# A minibinder against a DUF2922 protein

The target was a DUF2922 domain-containing protein from Bacillales, and the binder was an 80-residue miniprotein. All structures and binding outcomes here were computed, not measured.

Target sequence: MAKTLELNFMTETGKVSRLAIDNPKEPIDQAVVKQSMEQIIASNAFHSPNGNYTAVESARVIERNVTDYEIV

Starting design: SLASRKLSSKEAMRLIKEAIESGSALEFYRAVRIVYKQRNPNSPEDRKIKKLIKAAKGLFPNNVDGEESLDEIMAADDDQ

This is the structural model for those sequences.
């Protein structure tokens, strides 16, 4: 099933900004995700309307499941 | 295409950033290939780019259909 990894970052204004990774690496390793987010912050390469990323806020995996019913 | 032109350090960072923002492994692999082909990732200017690429590598799948693996792209400096 398709999964999206959402990475939520605090920004300079205090609002949250999000990066979304389609079909992320599996298995999803919490420590790797945290380390990757910290390096993304340290890069200062990512701008949001609310300024640079300042801290990790959260990460989540969204999995969409679809059940198709046969209609005869 | 960007693959046919020399990239500045700023352009290379922007290319990697935009590929990560896309959320697409294919776009990420393409961007990494361009940067590794055209830049010296061990230079002081490109050290931050290399670190960002490695950080994102932990988030994207190792294989994308029809593409070299990320490890192959990052190791293919001069194919032997």
């Amino acid at each position: 099933m398709a999964k999206t990894l959402e990475l939520n970052f605090m920004t300079e204004t205090g609002k949250v900004s999000r990066l979304a990774i389609d079909n992320p690496k599996e298995p999803i390793d919490q420590a790797v995700v945290k380390q990757s987010m910290e390096q993304i912050i340290a890069s200062n390469a990512f701008h949001s309307p609310n300024g640079n990323y300042t801290a990790v806020e959260s990460a989540r995996v969204i999995e969409r499941n679809v059940t198709d019913y046969e209609i005869v | 295409s960007l693959a046919s032109r020399k990239l500045s350090s700023k352009e290379a960072m922007r290319l990697i950033k935009e590929a990560i923002e896309s959320g697409s492994a294919l776009e990420f692999y393409r961007a990494v290939r361009i940067v590794y082909k055209q830049r010296n990732p061990n230079s002081p200017e490109d050290r931050k780019i290399k670190k960002l690429i490695k950080a994102a590598k932990g988030l994207f799948p190792n294989n994308v259909d029809g593409e070299e693996s990320l490890d192959e792209i990052m190791a293919a400096d001069d194919d032997q």

The binder's first helix laid Met13, Lys17, Ile20 and Glu21 across a target patch centred on Ala45 and Phe46. Its third helix set Leu52, Ala55 and Leu59 against the target helix running from Val32 to Ser43. Binder Gly23 and Leu59 formed backbone hydrogen bonds with target Asp22 and Lys25, while binder Phe60 and Pro61 rested on target Ile21 and Pro24.

Each trial mutated the template, meaning the best binder so far, initially this design.

## Trial 1: serine 22 to histidine, leucine 52 to serine, alanine 55 to threonine, phenylalanine 60 to valine

Ser22 had grazed target Asp22, while Leu52 covered target Ile40 and Phe46, Ala55 met target Ser36 and Gln39, and Phe60 touched target Ile21. Predicted binding fell far behind the template's, and no reliable pose emerged. Shrinking two hydrophobic side chains probably removed important packing.

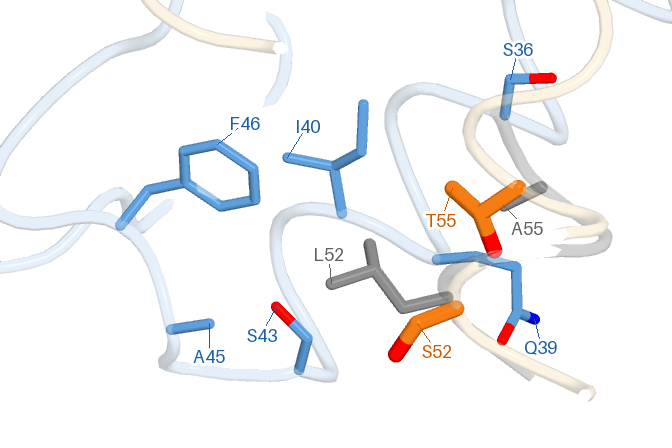
Alanine 55 to threonine and leucine 52 to serine, overlaid on the earlier pose near target Ser36, Ile40 and Phe46, with old side chains gray, new ones orange and target residues blue. These views use one predicted model apiece and draw its polar contacts as dashes; a bond that most other predictions lack is treated as absent in the text.

## Trial 2: methionine 13 to phenylalanine, isoleucine 20 to leucine, leucine 52 to phenylalanine, glycine 58 to threonine

Met13 had touched target Ala45, Ile20 and Leu52 shared target Phe46, and Gly58 skimmed target Ser36. Modelled engagement faded. Both new rings reached target Phe46 and Thr58 hydrogen-bonded to target Ser36, but binder residues 20 and 21 lost Phe46, suggesting that the rings displaced existing packing.

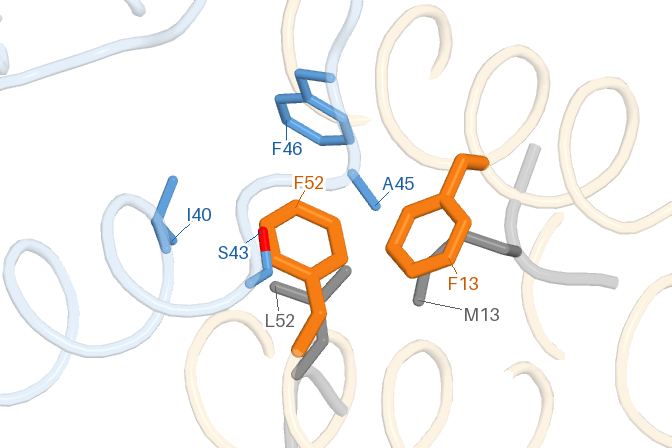
Leucine 52 and methionine 13 to phenylalanine, near target Ile40, Ala45 and Phe46.

## Trial 3: isoleucine 20 to lysine, leucine 59 to proline

Ile20 had rested on target Phe46, and Leu59 on target Val33 and Ser36. Predicted binding worsened sharply, leaving no credible pose. Lysine brought charge to a hydrophobic patch, and proline, lacking an amide hydrogen, may have disrupted the backbone bond to target Lys25.

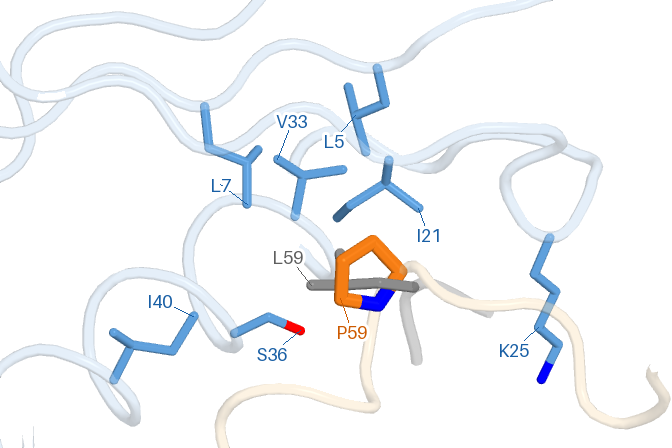
Leucine 59 to proline, near target Ile21, Lys25 and Val33.

## Trial 4: glycine 23 to histidine, glycine 58 to glutamate

Gly23 had bonded to the backbone of target Asp22, and Gly58 lay loosely beside target Lys25 and Val32. The pair had a neutral influence on predicted binding and was not retained. His23 kept the bond and touched target Ala20, while Glu58 formed a salt bridge with target Lys25. These contacts may only have repaid the cost of shedding water.

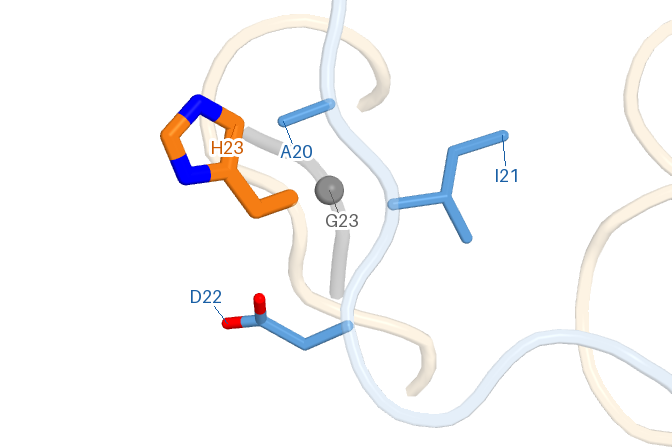
Glycine 23 to histidine, beside target Ala20, Ile21 and Asp22.

## Trial 5: lysine 17 to arginine, proline 61 to alanine

Lys17 had lain across target Ala45 and Phe46, and Pro61 against target Pro24. The variant outperformed the template in prediction and replaced it. Arg17 hydrogen-bonded to the backbone of target Ala45, and Ala61 formed a backbone bond with target Asn23, plausibly through the amide hydrogen that proline lacks. Either could have contributed.

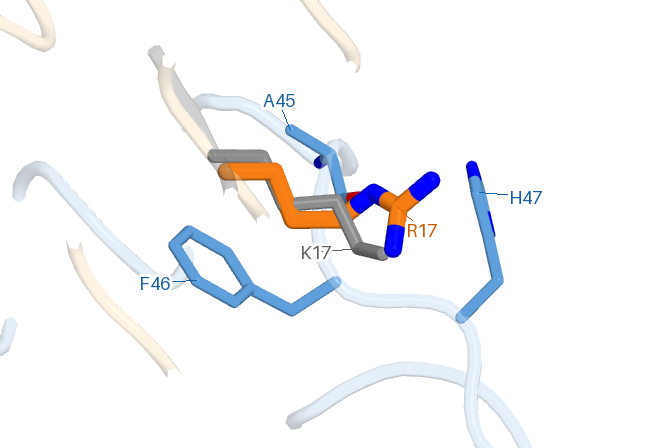
Lysine 17 to arginine, beside target Ala45, Phe46 and His47.

## Trial 6: methionine 13 to tyrosine, arginine 17 to tryptophan, glutamate 21 to tryptophan, lysine 57 to tyrosine

The first three residues had covered target Leu19, Ala45 and Phe46, and Lys57 sat near target Lys25. Computed binding trailed the template's. The tryptophans reached new partners, including target Tyr53, but binder Ile20 and Leu52 lost target Phe46. Bulk on the first helix apparently disturbed the central packing.

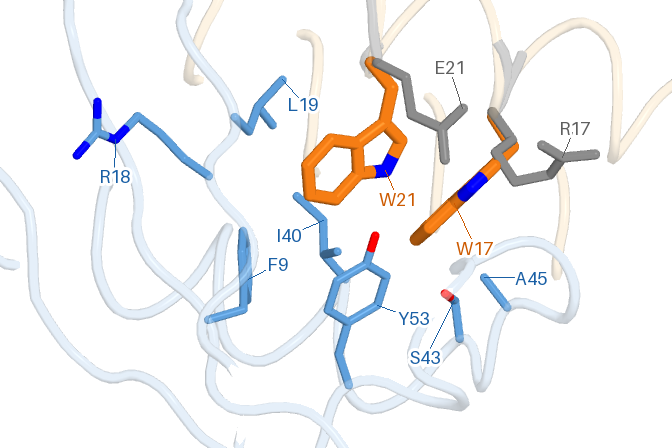
Arginine 17 and glutamate 21 to tryptophan, near target Phe9, Leu19 and Tyr53.

## Trial 7: leucine 52 to phenylalanine, alanine 55 to phenylalanine, phenylalanine 60 to leucine, alanine 61 to leucine

Leu52 and Ala55 had faced the target helix, while Phe60 and Ala61 touched target Ile21 and Asn23. Predicted engagement dropped steeply, with no dependable pose. Two rings a helical turn apart may have crowded the closely packed helices.

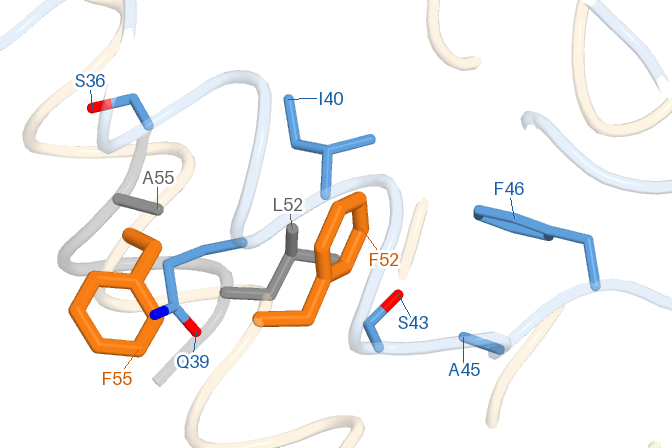
Alanine 55 and leucine 52 to phenylalanine, facing target Ser36, Gln39 and Ile40.

## Trial 8: serine 24 to aspartate, leucine 52 to isoleucine, alanine 55 to glycine, alanine 61 to phenylalanine

Ser24 had brushed target Asp22, and the others touched target Ile40, Phe46, Gln39 and Asn23. Binding was predicted to worsen. Ile52 packed only on target Ser43, Gly55 lost target Gln39, and Phe61 lacked the backbone bond to target Asn23. Even leucine's isomer seemed a poor fit here.

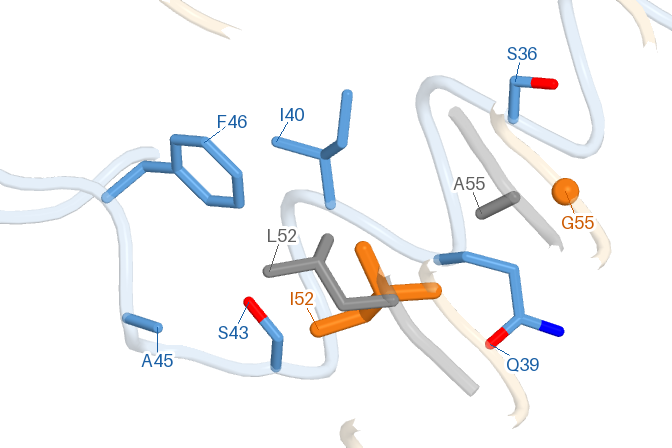
Leucine 52 to isoleucine and alanine 55 to glycine, near target Gln39, Ile40 and Ser43.

## Trial 9: arginine 17 to lysine, leucine 52 to phenylalanine

Arg17 had bonded to target Ala45, and Leu52 bridged target Ile40 and Phe46. The mutations strongly disfavored modelled binding. Lys17 lost the hydrogen bond, while Phe52 kept its partners and added target Ser43. These modest changes did not explain so large a decline.

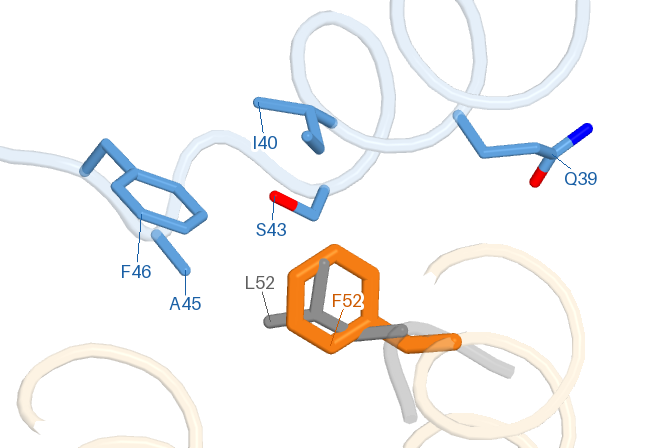
Leucine 52 to phenylalanine, among target Ile40, Ser43 and Phe46.

## Trial 10: arginine 17 to lysine, leucine 52 to phenylalanine, phenylalanine 60 to tyrosine, alanine 61 to asparagine

Arg17 and Leu52 had shared target Phe46, while Phe60 and Ala61 held target Ile21 and Asn23. The variant greatly underperformed the template in prediction. The pose shifted, residues 17, 52 and 60 largely disengaged, and bonds to target Asp22, Asn23 and Ser36 vanished. A new bond from Asn61 to target Lys25 apparently could not compensate.

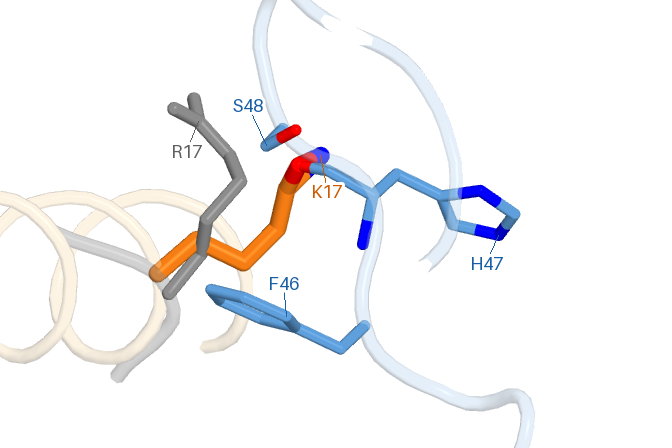
Arginine 17 to lysine near target Phe46, His47 and Ser48, with the old binder overlaid on the new pose.

## Trial 11: isoleucine 20 to valine, lysine 51 to glutamate, leucine 52 to alanine, leucine 59 to glutamine

Ile20 and Leu52 had flanked target Phe46, Lys51 grazed target Gln39, and Leu59 reached target Leu7 and Val33. Expected binding lagged far behind the template's, and no convincing pose was found. Three hydrophobic contacts had become smaller or polar, probably stripping the interface core.

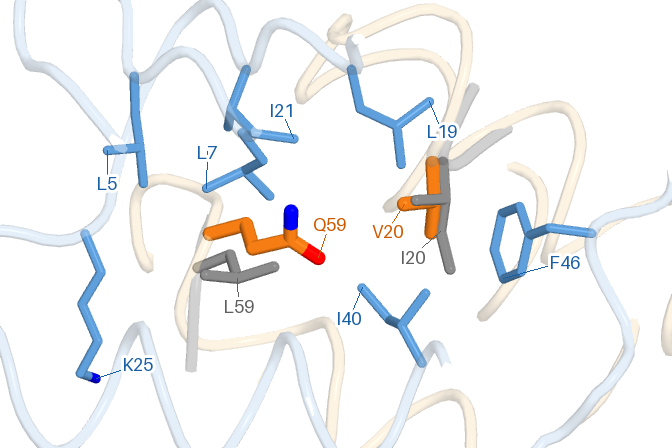
Leucine 59 to glutamine and isoleucine 20 to valine, overlaid on the earlier pose near target Leu7, Ile21 and Phe46.

## Trial 12: alanine 25 to valine, lysine 51 to arginine, leucine 52 to phenylalanine, alanine 61 to valine

Both alanines had touched target Asn23, Lys51 skimmed target Gln39, and Leu52 met target Ile40 and Phe46. Computed engagement faded severely, and the pose became uncertain. Branched valines may have crowded target Asn23, although Phe52 was also suspect.

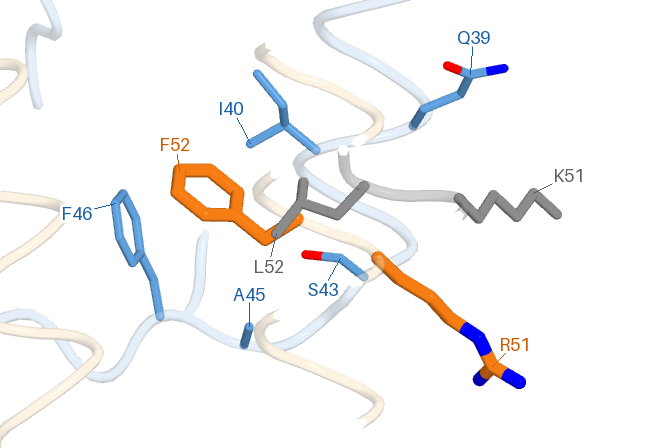
Leucine 52 to phenylalanine and lysine 51 to arginine, near target Gln39, Ile40 and Phe46.

## Trial 13: arginine 39 to leucine, serine 43 to asparagine, lysine 51 to arginine, lysine 57 to alanine

Binder Arg39 and Ser43 had no persistent target contacts, Lys51 brushed target Gln39, and Lys57 lay near target Lys25. Predicted binding improved, and the variant became the template. The new residues hardly touched the target, though binder Leu52 gained target Ser43 and Leu59 lost target Leu7. Relief of repulsion between lysines was a plausible but unisolated cause.

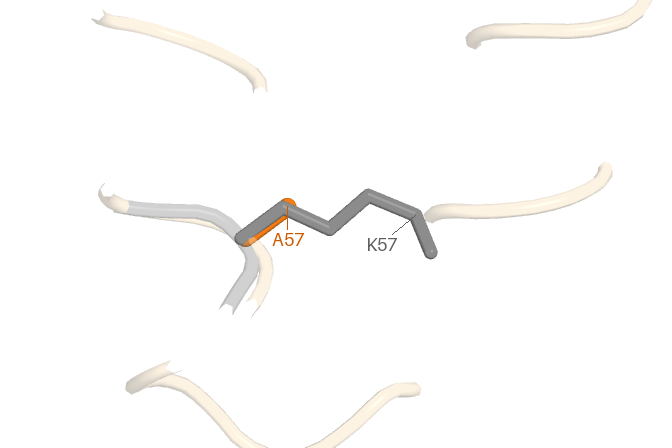
Lysine 57 to alanine, with no target residue close enough to be drawn.

## Trial 14: glycine 23 to aspartate, leucine 59 to alanine, phenylalanine 60 to asparagine, valine 64 to phenylalanine

Gly23 had bonded to target Asp22, while Leu59, Phe60 and Val64 touched target Val33, Ile21 and Asn23, respectively. The mutations heavily disfavored predicted binding, yielding no trustworthy pose. Losing adjacent hydrophobic side chains probably hurt, and the new aspartate may have repelled target Asp22.

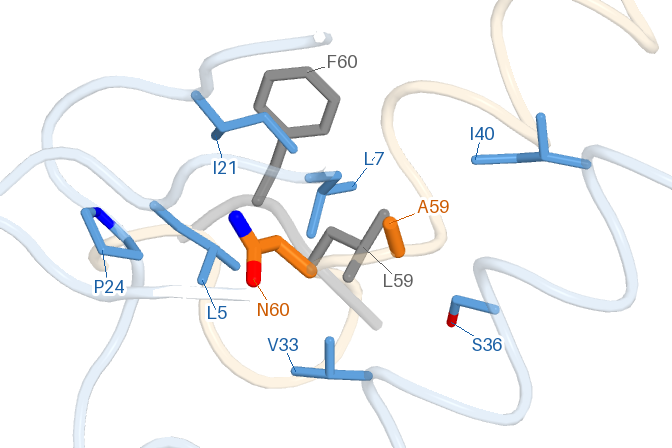
Leucine 59 to alanine and phenylalanine 60 to asparagine, near target Ile21, Pro24 and Val33.

## Trial 15: alanine 12 to lysine, tyrosine 29 to histidine, proline 44 to alanine, glycine 58 to asparagine

Of these, only Gly58 had approached the target, lightly, at Lys25, Val32 and Ser36. The variant outperformed the template in the model and succeeded it. Asn58 packed against target Val32 and binder Leu59 gained target Ile21, although binder Arg17 lost target Ala45. Closer packing may have helped, as might effects of the distant mutations on the fold.

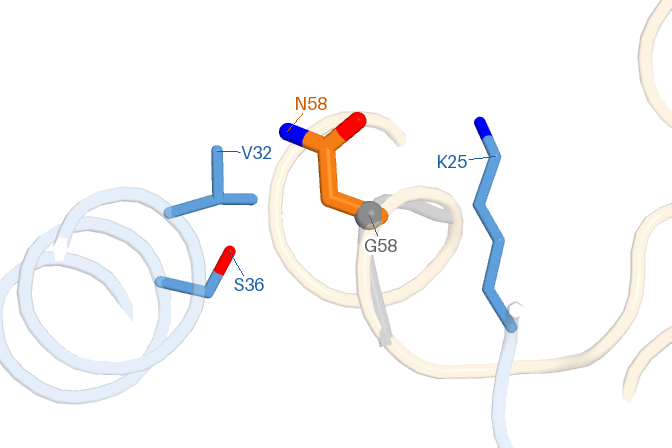
Glycine 58 to asparagine, near target Lys25, Val32 and Ser36.

## Trial 16: methionine 13 to lysine, glycine 23 to leucine, phenylalanine 60 to glutamine, valine 64 to tyrosine

In that order, these residues had met target Ala45, Asp22, Ile21 and, faintly, Asn23. Predicted binding fell well short of the template's. Leu23 lost the backbone bond, and binder Leu52 lost target Phe46. Gln60 still touched target Ile21, but its polar amide was probably a poor substitute for the ring.

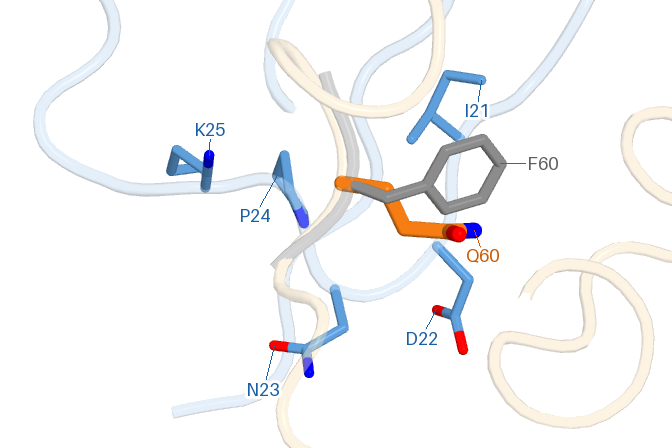
Phenylalanine 60 to glutamine, near target Ile21, Asn23 and Pro24.

## Trial 17: arginine 17 to lysine, isoleucine 20 to leucine, arginine 51 to lysine, alanine 61 to proline

Arg17 and Ile20 had touched target Phe46, Arg51 had no lasting partner, and Ala61 bonded to target Asn23. Modelled engagement weakened. Lys17 and Leu20 kept target Phe46, but binder Leu52 lost it. Pro61 returned to target Pro24 without the backbone bond, supporting that bond's inferred value.

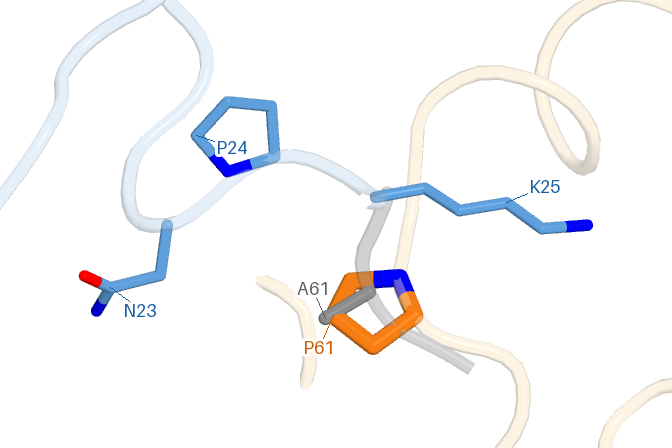
Alanine 61 to proline, beside target Asn23, Pro24 and Lys25.

## Trial 18: leucine 52 to tyrosine, alanine 61 to tyrosine

Leu52 had nestled among target Ile40, Ser43 and Phe46, and Ala61 against target Asn23. Computed binding worsened drastically, and no reliable pose remained. Either site may have been too confined for tyrosine.

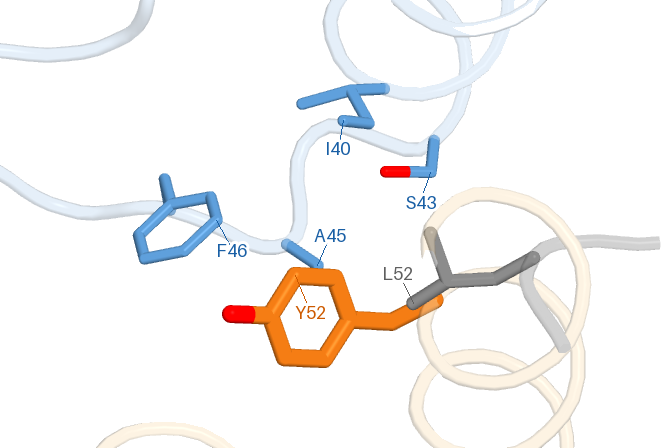
Leucine 52 to tyrosine, near target Ile40, Ser43 and Phe46.

## Trial 19: alanine 55 to threonine, alanine 61 to leucine

Ala55 had packed on target Ser36 and Gln39, and Ala61 on target Asn23. The pair disfavored predicted binding. Thr55 traded the backbone bond with target Ser36 for a hydrogen bond to target Gln39, Leu61 lost its backbone bond, and binder Leu52 left target Ile40 and Ser43. The larger side chains probably held the surfaces apart.

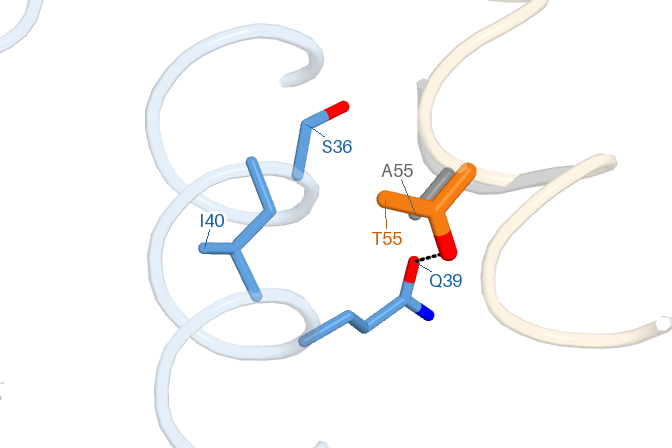
Alanine 55 to threonine, facing target Ser36, Gln39 and Ile40.

## The final design

The best design came from trial 15 and also carried the mutations of trials 5 and 13. Its interface was modelled with confidence, and its predicted binding far exceeded the starting design's.

Final design: SLASRKLSSKEKMRLIREAIESGSALEFHRAVRIVYKQLNPNNAEDRKIKRLIKAAANLFANNVDGEESLDEIMAADDDQ

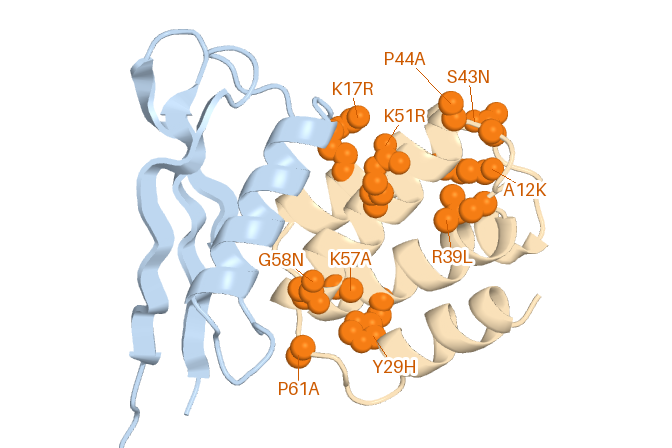
The final complex, with the target pale blue, the binder pale orange and side chains that differ from the start as orange spheres.

## What the target wants from a binder

The predictions favored a hydrophobic core of binder Ile20 and Leu52 around target Phe46, with Leu59 and Phe60 covering target Ile21 and Val33. Every variant altering these positions fared worse, although always alongside other mutations. Binder Met13, Arg17 and Glu21 completed the patch around target Ala45 and Phe46.

Around that core, the predictions favored close backbone approach: small alanines at binder positions 55 and 61, and hydrogen bonds from binder residues 23, 55, 59 and 61 to target Asp22, Ser36, Lys25 and Asn23. Position 23 accepted glycine or histidine. At the edge, Ala57 and Asn58 accompanied predicted gains.

The changes to avoid, by these predictions, were smaller or polar core residues, aromatic rings at position 52, added aromatic bulk along the first helix, and proline or larger side chains at position 61. New contacts did not help when they cost the packing on target Phe46 or the backbone bonds.